# Side-chain replacements in a nanobody against a DUF2344 protein

The starting design was a nanobody (VHH) of 113 residues, modelled against a DUF2344 domain-containing protein from an Omnitrophica bacterium.

Target sequence, possibly one domain of the protein: MQKLIVRYSKTGLMIYISQLDLLRVFQRALRRAQLPFVLTKGFNPHPKISFKRALKLGVESYDEEATFYLETPMEPELFRQKIQAQLPEGIKILSVKSEFL

Starting nanobody: QVQLQESGGGLVQAGGSLRLSCAASGNLASILVVGWYRQAPGKEREFVAAILNSGKTFYADSVKGRFTISRDNAKNTVYLQMNSLKPEDTAVYYCASSETIYWGQGTQVTVSS

Structure prediction before any mutation:
């Protein structure tokens, strides 16, 4: 299992979506990029993602952080490129750091 | 995947009005947010207005009180009503949504004095 610390910016139209909507945007991107994401446990498993802090609605931010979990290790830059290709305008991946669990 | 097509641009004198249309290829009601950006020559693209699927609206300070965004889910179209136009509003206007990855061609708005 690999833990990826991802920093990203949130701008434009994306400042108006809820935290749940942003989670769904990232989960869709992981599935579309065919990344080896870790699933949550329970009856309705979905890609595991953790947010560092609560979302501020209506405010541009260049210092957001989320944690992604992969079953198979991946180079951080390759992860950044693959997920960025599936993200809408207004979400830009700034950096990816790897930690192993 | 929902595609968006801008239309309704043109040449208008200062103080005039224009209505832009953003036509969606799919179910507009299922899209979380749709909005407008604009880009003047040599400038960065800037936010103009947004409308949520709830109907809540947001505006850039520079257009507040002059521009009105609305949606018609039956026609799969979002509108931008632009009143009291100024030469500073001259730009290519783009519509985008929470699902847009790539920008379209936009629609040119030119405001003459």
């Amino acid at each position: 299992m690999q833990k990826l610390i991802v920093r990203y910016s949130k701008t434009g139209l994306m400042i108006y979506i809820s935290q749940l909507d942003l989670l769904r945007v990232f989960q869709r991107a992981l599935r579309r990029a065919q990344l080896p994401f870790v699933l949550t446990k329970g009856f309705n498993p979905h890609p595991k993602i953790s947010f560092k802090r609560a979302l501020k609605l209506g405010v541009e931010s260049y210092d957001e952080e989320a944690t992604f979990y992969l079953e198979t290790p991946m180079e951080p830059e390759l992860f950044r490129q693959k997920i960025q290709a599936q993200l809408p305008e207004g979400i830009k991946i700034l950096s990816v750091k790897s930690e192993f669990l | 995947q929902v595609q968006l097509q801008e239309s309704g641009g043109g040449l208008v004198q200062a103080g005039g009005s224009l209505r832009l249309s953003c036509a969606a290829s799919g179910n507009l009601a299922s899209i979380l947010v749709v909005g407008w950006y604009r880009q003047a020559p040599g400038k960065e693209r800037e936010f103009v207005a947004a409308i949520l699927n709830s109907g809540k609206t947001f505006y850039a300070d520079s257009v507040k009180g002059r521009f009105t965004i609305s949606r018609d889910n039956a026609k799969n179209t979002v509108y931008l009503q632009m009143n009291s136009l100024k030469p500073e509003d001259t730009a290519v206007y783009y519509c985008a949504s929470s699902e847009t990855i790539y920008w379209g061609q936009g629609t040119q708005v030119t405001v003459s004095s």

All structures and binding effects here came from computation, and none was measured. Residues are numbered sequentially along each chain, not by an antibody scheme.

The nanobody used both its framework and its CDR loops. V33, Y37 and F47 rested on target L13, and Y37 also touched target G12 and hydrogen-bonded to the L13 backbone. F47, A50 and F58 gathered around target Y16, while L32 lay against target D21. In CDR3, E99 formed a salt bridge with target R28, T100 shared a backbone hydrogen bond with target E89, and I101 leaned on target Q86. Framework W103 also met target E89.

Each variant was made from the running best and compared with it. Every replacement was in the nanobody.

## A50→K

A50, in CDR2, sat against target Y16. The predicted effect of lysine here was strongly negative, and the starting design was kept. No reliable pose emerged. A long, charged side chain probably fit poorly where a methyl group had met an aromatic ring.

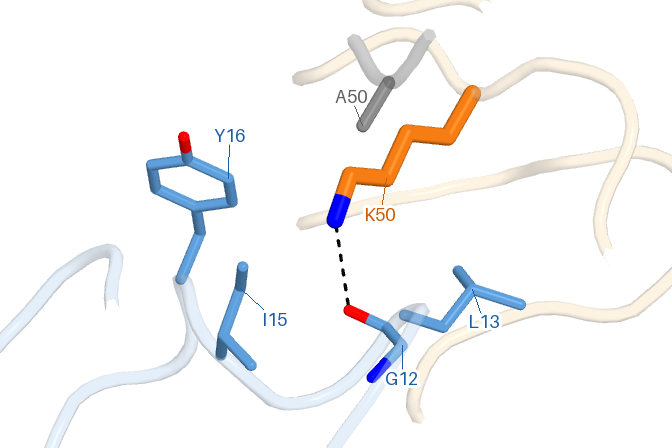
A50→K near target G12, L13, I15 and Y16, with the old side chain in gray, the new one in orange and target residues in blue. Only one of the repeated predictions is pictured each time, with dashes for its possible hydrogen bonds; the text goes by what most predictions agree on, which may be fewer bonds.

## V34→Y, G35→L and F58→V

V34 and G35 in CDR1 only grazed target L13, while F58 in CDR2 lay against target Y16. Together the replacements had a strongly negative predicted effect. The complex could not be modelled with confidence, so added bulk in CDR1 and the loss of the F58 ring both remained possible causes.

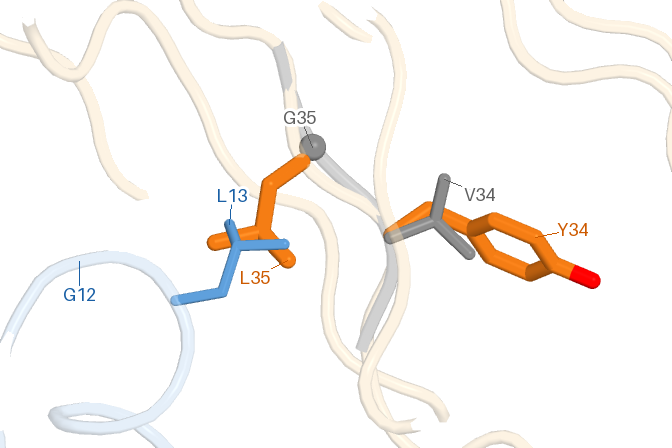
G35→L and V34→Y near target G12 and L13, with the variant laid onto the earlier design's pose.

## G35→H, A50→V and T100→Q

G35 brushed target L13, A50 met target Y16, and T100 bonded through its backbone to target E89. The predicted effect was again strongly negative, with no dependable pose. Enlarging two very small residues may have crowded the interface, though T100→Q could also have contributed.

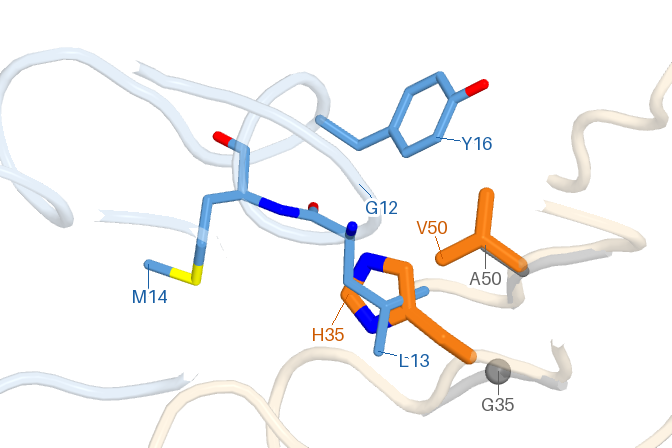
G35→H and A50→V near target L13, M14 and Y16, with the variant overlaid on the earlier design's pose.

## L32→I, F58→N and S97→T

L32 rested on target D21 and F58 on target Y16, and S97 had only slight contact with target L13. This combination was predicted to be about neutral, so the starting design remained the running best.

I32 only skimmed target Y16 and D21, and T97 stayed marginal. N58 still lay against target Y16, which gained V33 and L52 as partners and lost F47. In this setting, position 58 apparently did not need an aromatic ring.

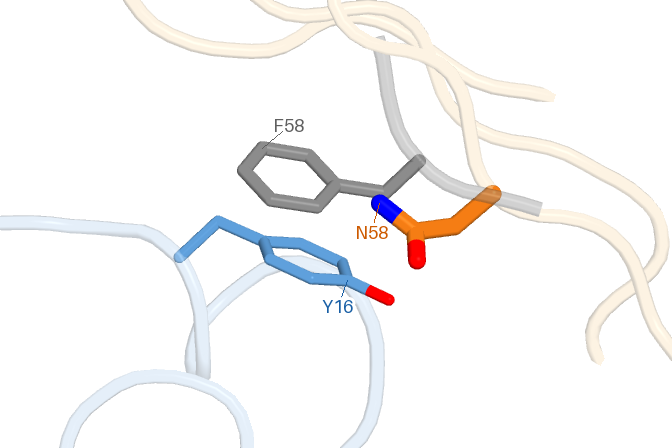
F58→N beside target Y16.

## L52→W, S98→L and T100→V

L52 made light contact with target Y16, as S98 did with target M14 and P88. T100 held the backbone bond to target E89. A strongly negative effect was predicted for the three hydrophobic replacements. The pose was too uncertain to interpret, and no single replacement could be blamed.

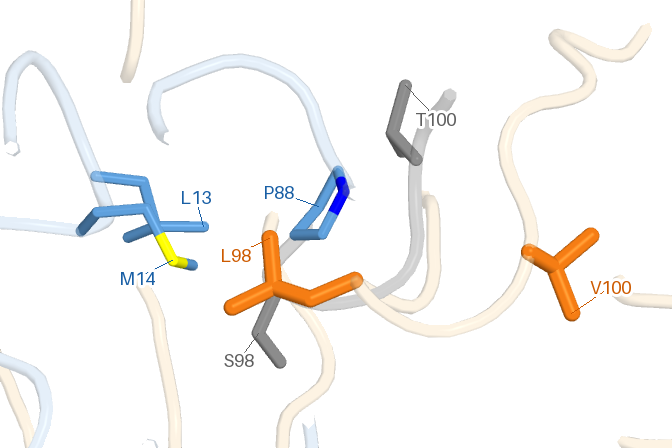
S98→L and T100→V near target L13, M14 and P88.

## L32→P, G35→S and S98→Y

L32 lay against target D21, G35 grazed target L13, and S98 brushed target M14 and P88. The predicted effect was negative, and no trustworthy pose was found. Proline restricts the backbone and glycine frees it, so CDR1 may have changed shape, but the bulk of Y98 was another candidate.

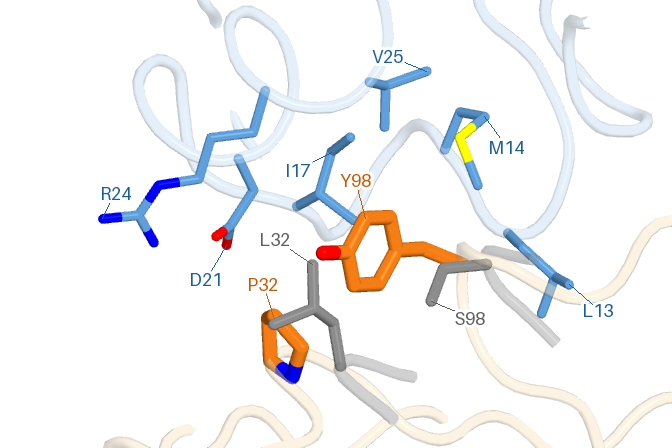
S98→Y and L32→P near target L13, M14, I17, D21, R24 and V25.

## L52→Q

L52, in CDR2, only just reached target Y16. Glutamine had a strongly positive predicted effect, and this variant became the running best.

Q52 hydrogen-bonded to the backbone of target Y16, which a leucine side chain cannot do. New packing appeared between L32 and target I17, V33 and target Y16, and S98 and target L13. The Y37 and T100 hydrogen bonds were lost, as was the contact of F47 with target L13. The gain belonged to this one replacement, and the likely reason was that its amide gave an available backbone group a polar partner.

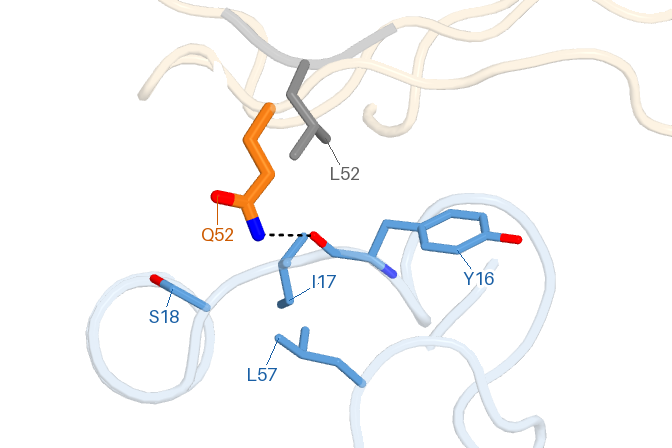
L52→Q among target Y16, I17, S18 and L57.

## A29→S, V33→I and N53→D

A29 had no steady contact with the target. V33 nestled against target L13, Y16 and I17, and N53 lightly touched target D21. The predicted effect came out negative, leaving the Q52 design as the running best.

Neither S29 nor D53 held a contact, and I33 kept target Y16 and I17 but lost L13. Y37 and F47 regained their starting contacts, while L32, A50 and S98 each gave up packing. An acid near target D21, with no positive partner, may have been unfavorable, but this variant did not isolate it.

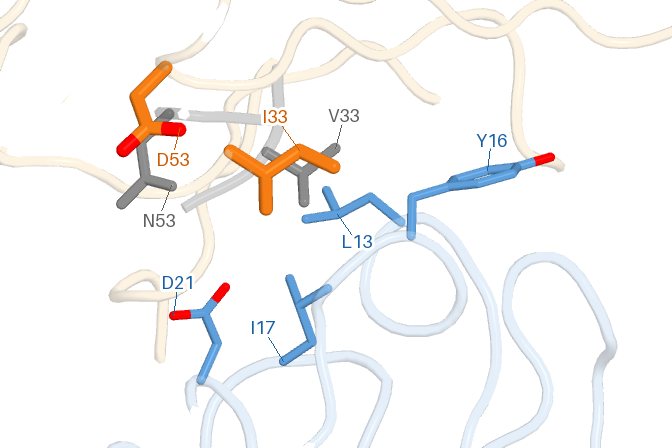
V33→I and N53→D near target L13, Y16, I17 and D21.

## F58→W, S97→I and E99→R

F58 rested on target Y16. S97 skimmed target L13, and E99 at this stage only brushed target P88 and E89. For this set the predicted effect was strongly negative, without a reliable pose. The new arginine might have been repelled by target R28, the earlier partner of E99, although extra bulk at 58 or 97 could also explain the result.

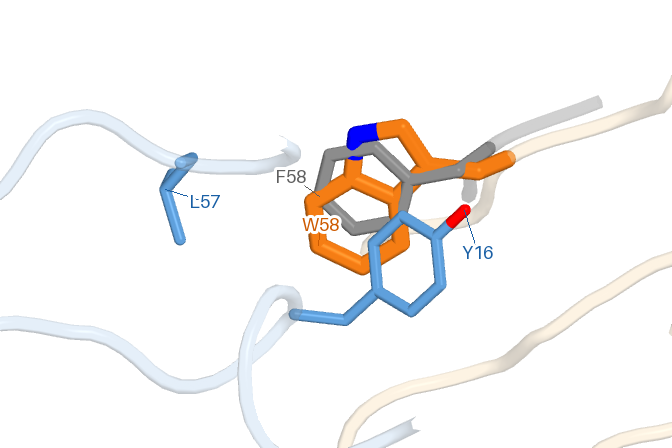
F58→W near target Y16 and L57.

## F58→Y, S97→W and I101→R

F58 met target Y16, S97 grazed target L13, and I101 now leaned on target E89. The replacements gave a strongly negative predicted effect.

Y58 touched target L57 as well as Y16, and E99 settled against target P88. W97 and R101 made only faint contacts despite their size. V33 lost its packing on target Y16, and S98 its packing on target L13. These modest shifts did not clearly account for so large a drop.

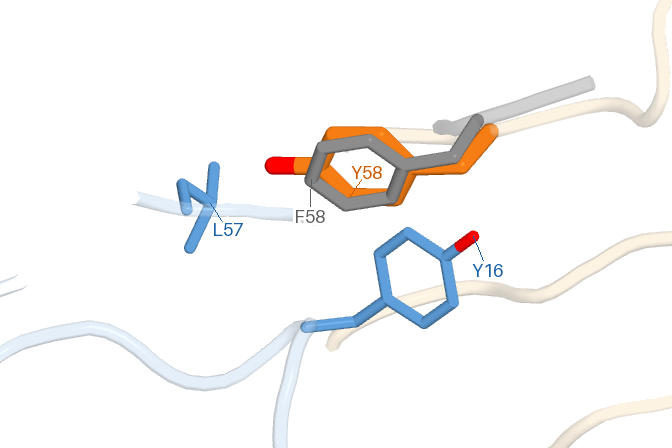
F58→Y beside target Y16 and L57.

## K56→R, F58→V and S98→G

K56 just reached target L57, F58 lay on target Y16, and S98 sat against target L13. The effect was predicted to be strongly negative, and the pose was unresolved. Shrinking two contacting side chains may have removed support, and glycine may have loosened CDR3.

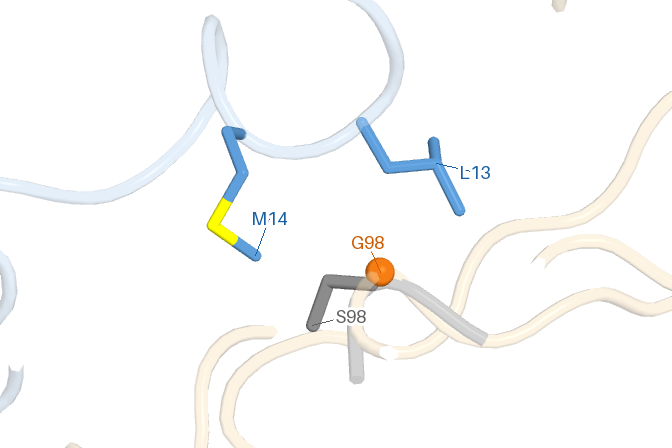
S98→G near target L13 and M14.

## A29→S, V33→I and S98→D

A29 still had no steady partner, V33 touched target L13, Y16 and I17, and S98 rested on target L13. The predicted effect was positive, and all three replacements entered the running best alongside Q52.

D98 formed a salt bridge and a backbone hydrogen bond with target R28, and E99 lay against the same arginine. I33 kept the contacts of V33, while S29 remained free. Y37 recovered its contact with target G12 and its bond to the L13 backbone, though L32 lost target I17 and A50 loosened from target Y16.

The same A29→S and V33→I pair had been unfavorable with N53→D. That comparison suggested that placing an acid at 98, within reach of target R28, made the difference, although S98→D was never tried alone.

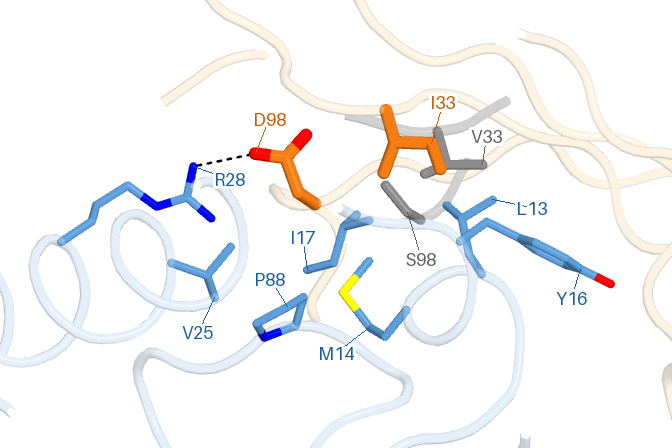
V33→I and S98→D near target L13, M14, Y16, I17 and R28.

## V34→W

V34 made only glancing contact with target L13. Tryptophan's predicted effect was essentially neutral, and it was not carried forward from this variant. W34 touched target L13 just as lightly, and A50 regained its packing on target Y16. The large ring probably lay mostly outside the interface.

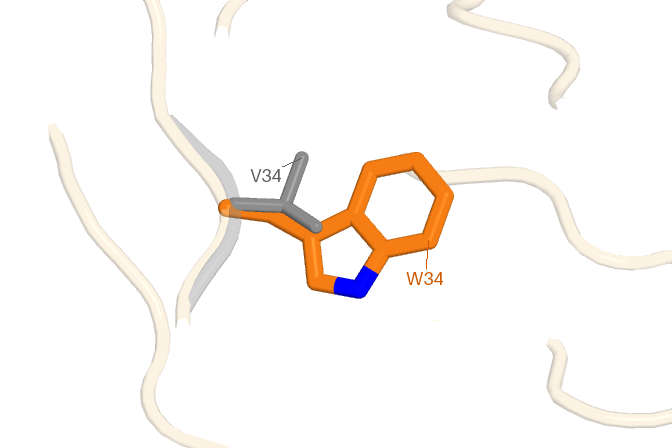
V34→W, with no target residue close enough to be drawn.

## I33→V, Q52→L and D98→S

These replacements restored three starting residues. I33 had lain against target L13, Y16 and I17, Q52 had bonded to the target Y16 backbone, and D98 had paired with target R28. The predicted effect was strongly negative.

L52 rested on target Y16 without the hydrogen bond, S98 only brushed target M14 and P88, and V33 fell short of target Y16. A50 packed on that tyrosine again, but F58 lost target L57 and E99 lost a salt bridge with target R32. The result supported the retained residues as a group and suggested that nonpolar packing could not make up for their polar contacts.

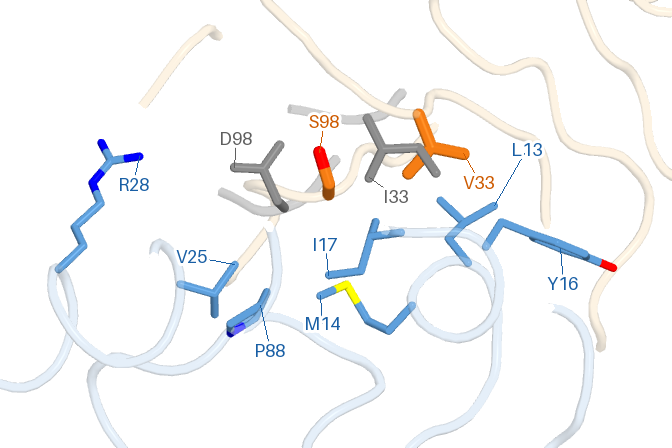
I33→V and D98→S near target L13, M14, Y16, I17, R28 and P88.

## A50→F

In the running best, A50 lightly touched target L13 and Y16. Phenylalanine produced a negative predicted effect. F50 packed against both residues, but F58 lost its contact with target L57. The ring may have made room for itself at the expense of the surrounding fit.

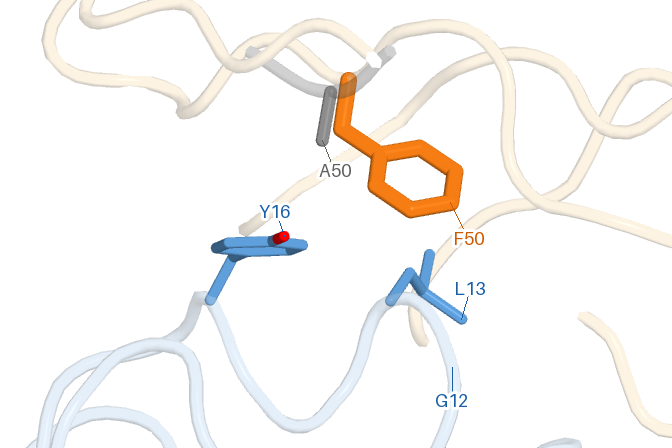
A50→F near target G12, L13 and Y16.

## A50→W

The same alanine, at the edge of target L13 and Y16, was replaced with tryptophan. Here the predicted effect was strongly negative, and no dependable pose remained. Taken with the lysine, valine and phenylalanine variants, this pointed to limited space at position 50.

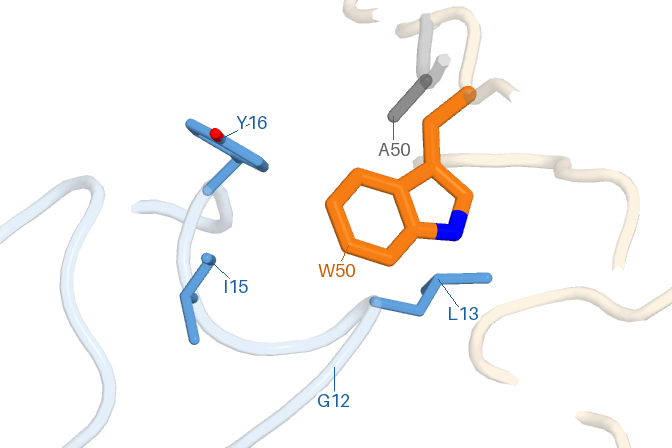
A50→W near target G12, L13, I15 and Y16.

## V34→W, N53→D and I101→R

V34 grazed target L13, N53 had no steady contact, and I101 rested on target Q86. The combination had a positive predicted effect and became the running best.

R101 hydrogen-bonded to the backbone of target L87. D53 formed a salt bridge with target R24, despite lying close to the like charge of target D21, and W34 stayed peripheral. S29 gained a hydrogen bond to target R28, and A50 settled on target Y16. The contacts of Y37 with target G12, and of T100 and W103 with target E89, were lost.

Since V34→W alone had been neutral, the new polar contacts were the likelier source of the gain. Credit could not be divided between D53 and R101, and both had appeared in unfavorable combinations before.

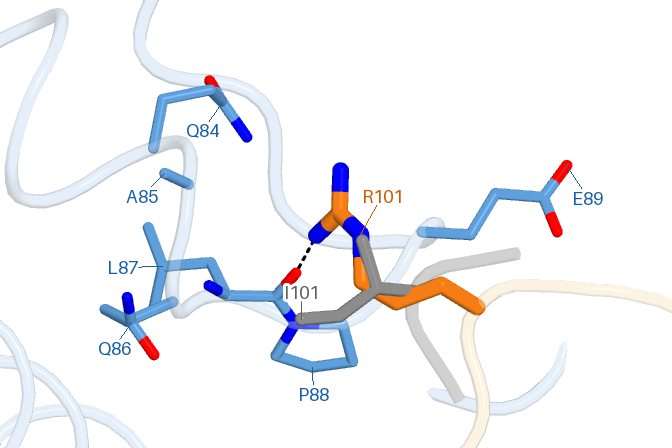
I101→R beside target Q86, L87, P88 and E89.

## The resulting design

The best design overall carried A29→S, V33→I, V34→W, L52→Q, N53→D, S98→D and I101→R. Its interface was modelled with confidence, and the predicted effect relative to the start was strongly positive.

Final nanobody: QVQLQESGGGLVQAGGSLRLSCAASGNLSSILIWGWYRQAPGKEREFVAAIQDSGKTFYADSVKGRFTISRDNAKNTVYLQMNSLKPEDTAVYYCASDETRYWGQGTQVTVSS

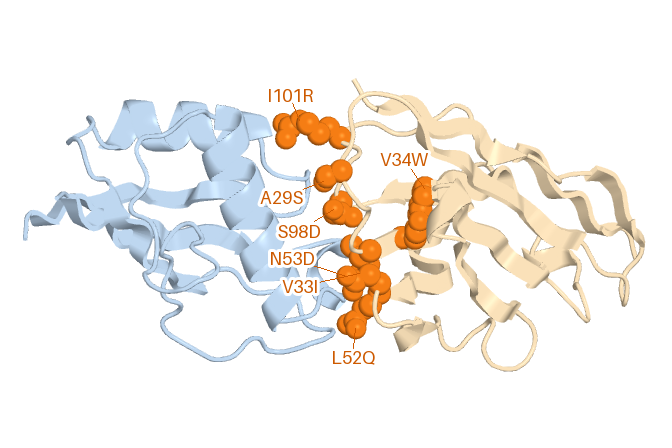
The whole final complex, with the target in pale blue, the nanobody in pale orange and side chains that differ from the start as orange spheres.

## What the predictions favored against this target

Target L13, Y16 and I17 formed a nonpolar patch, covered by nanobody I33, Y37, F47, A50 and F58, with F58 also reaching target L57. The predictions favored a branched hydrophobic residue at 33 and a small one at 50. They also favored hydrogen-bonding side chains facing the target backbone: above all Q52 to target Y16, with Y37 to target L13 and, less certainly, R101 to target L87.

The target's helical arginines suited acidic and polar partners. D98 paired with target R28, E99 with target R28 and R32, and S29 hydrogen-bonded to both. D53 appeared useful when it could reach target R24, given the nearby target D21.

The clearest thing to avoid was a larger side chain at nanobody position 50. Combinations that replaced G35, put bulky hydrophobic residues at 97 or 98, or reversed the charge at 99 also fared poorly in the predictions, though none of those changes was tested alone.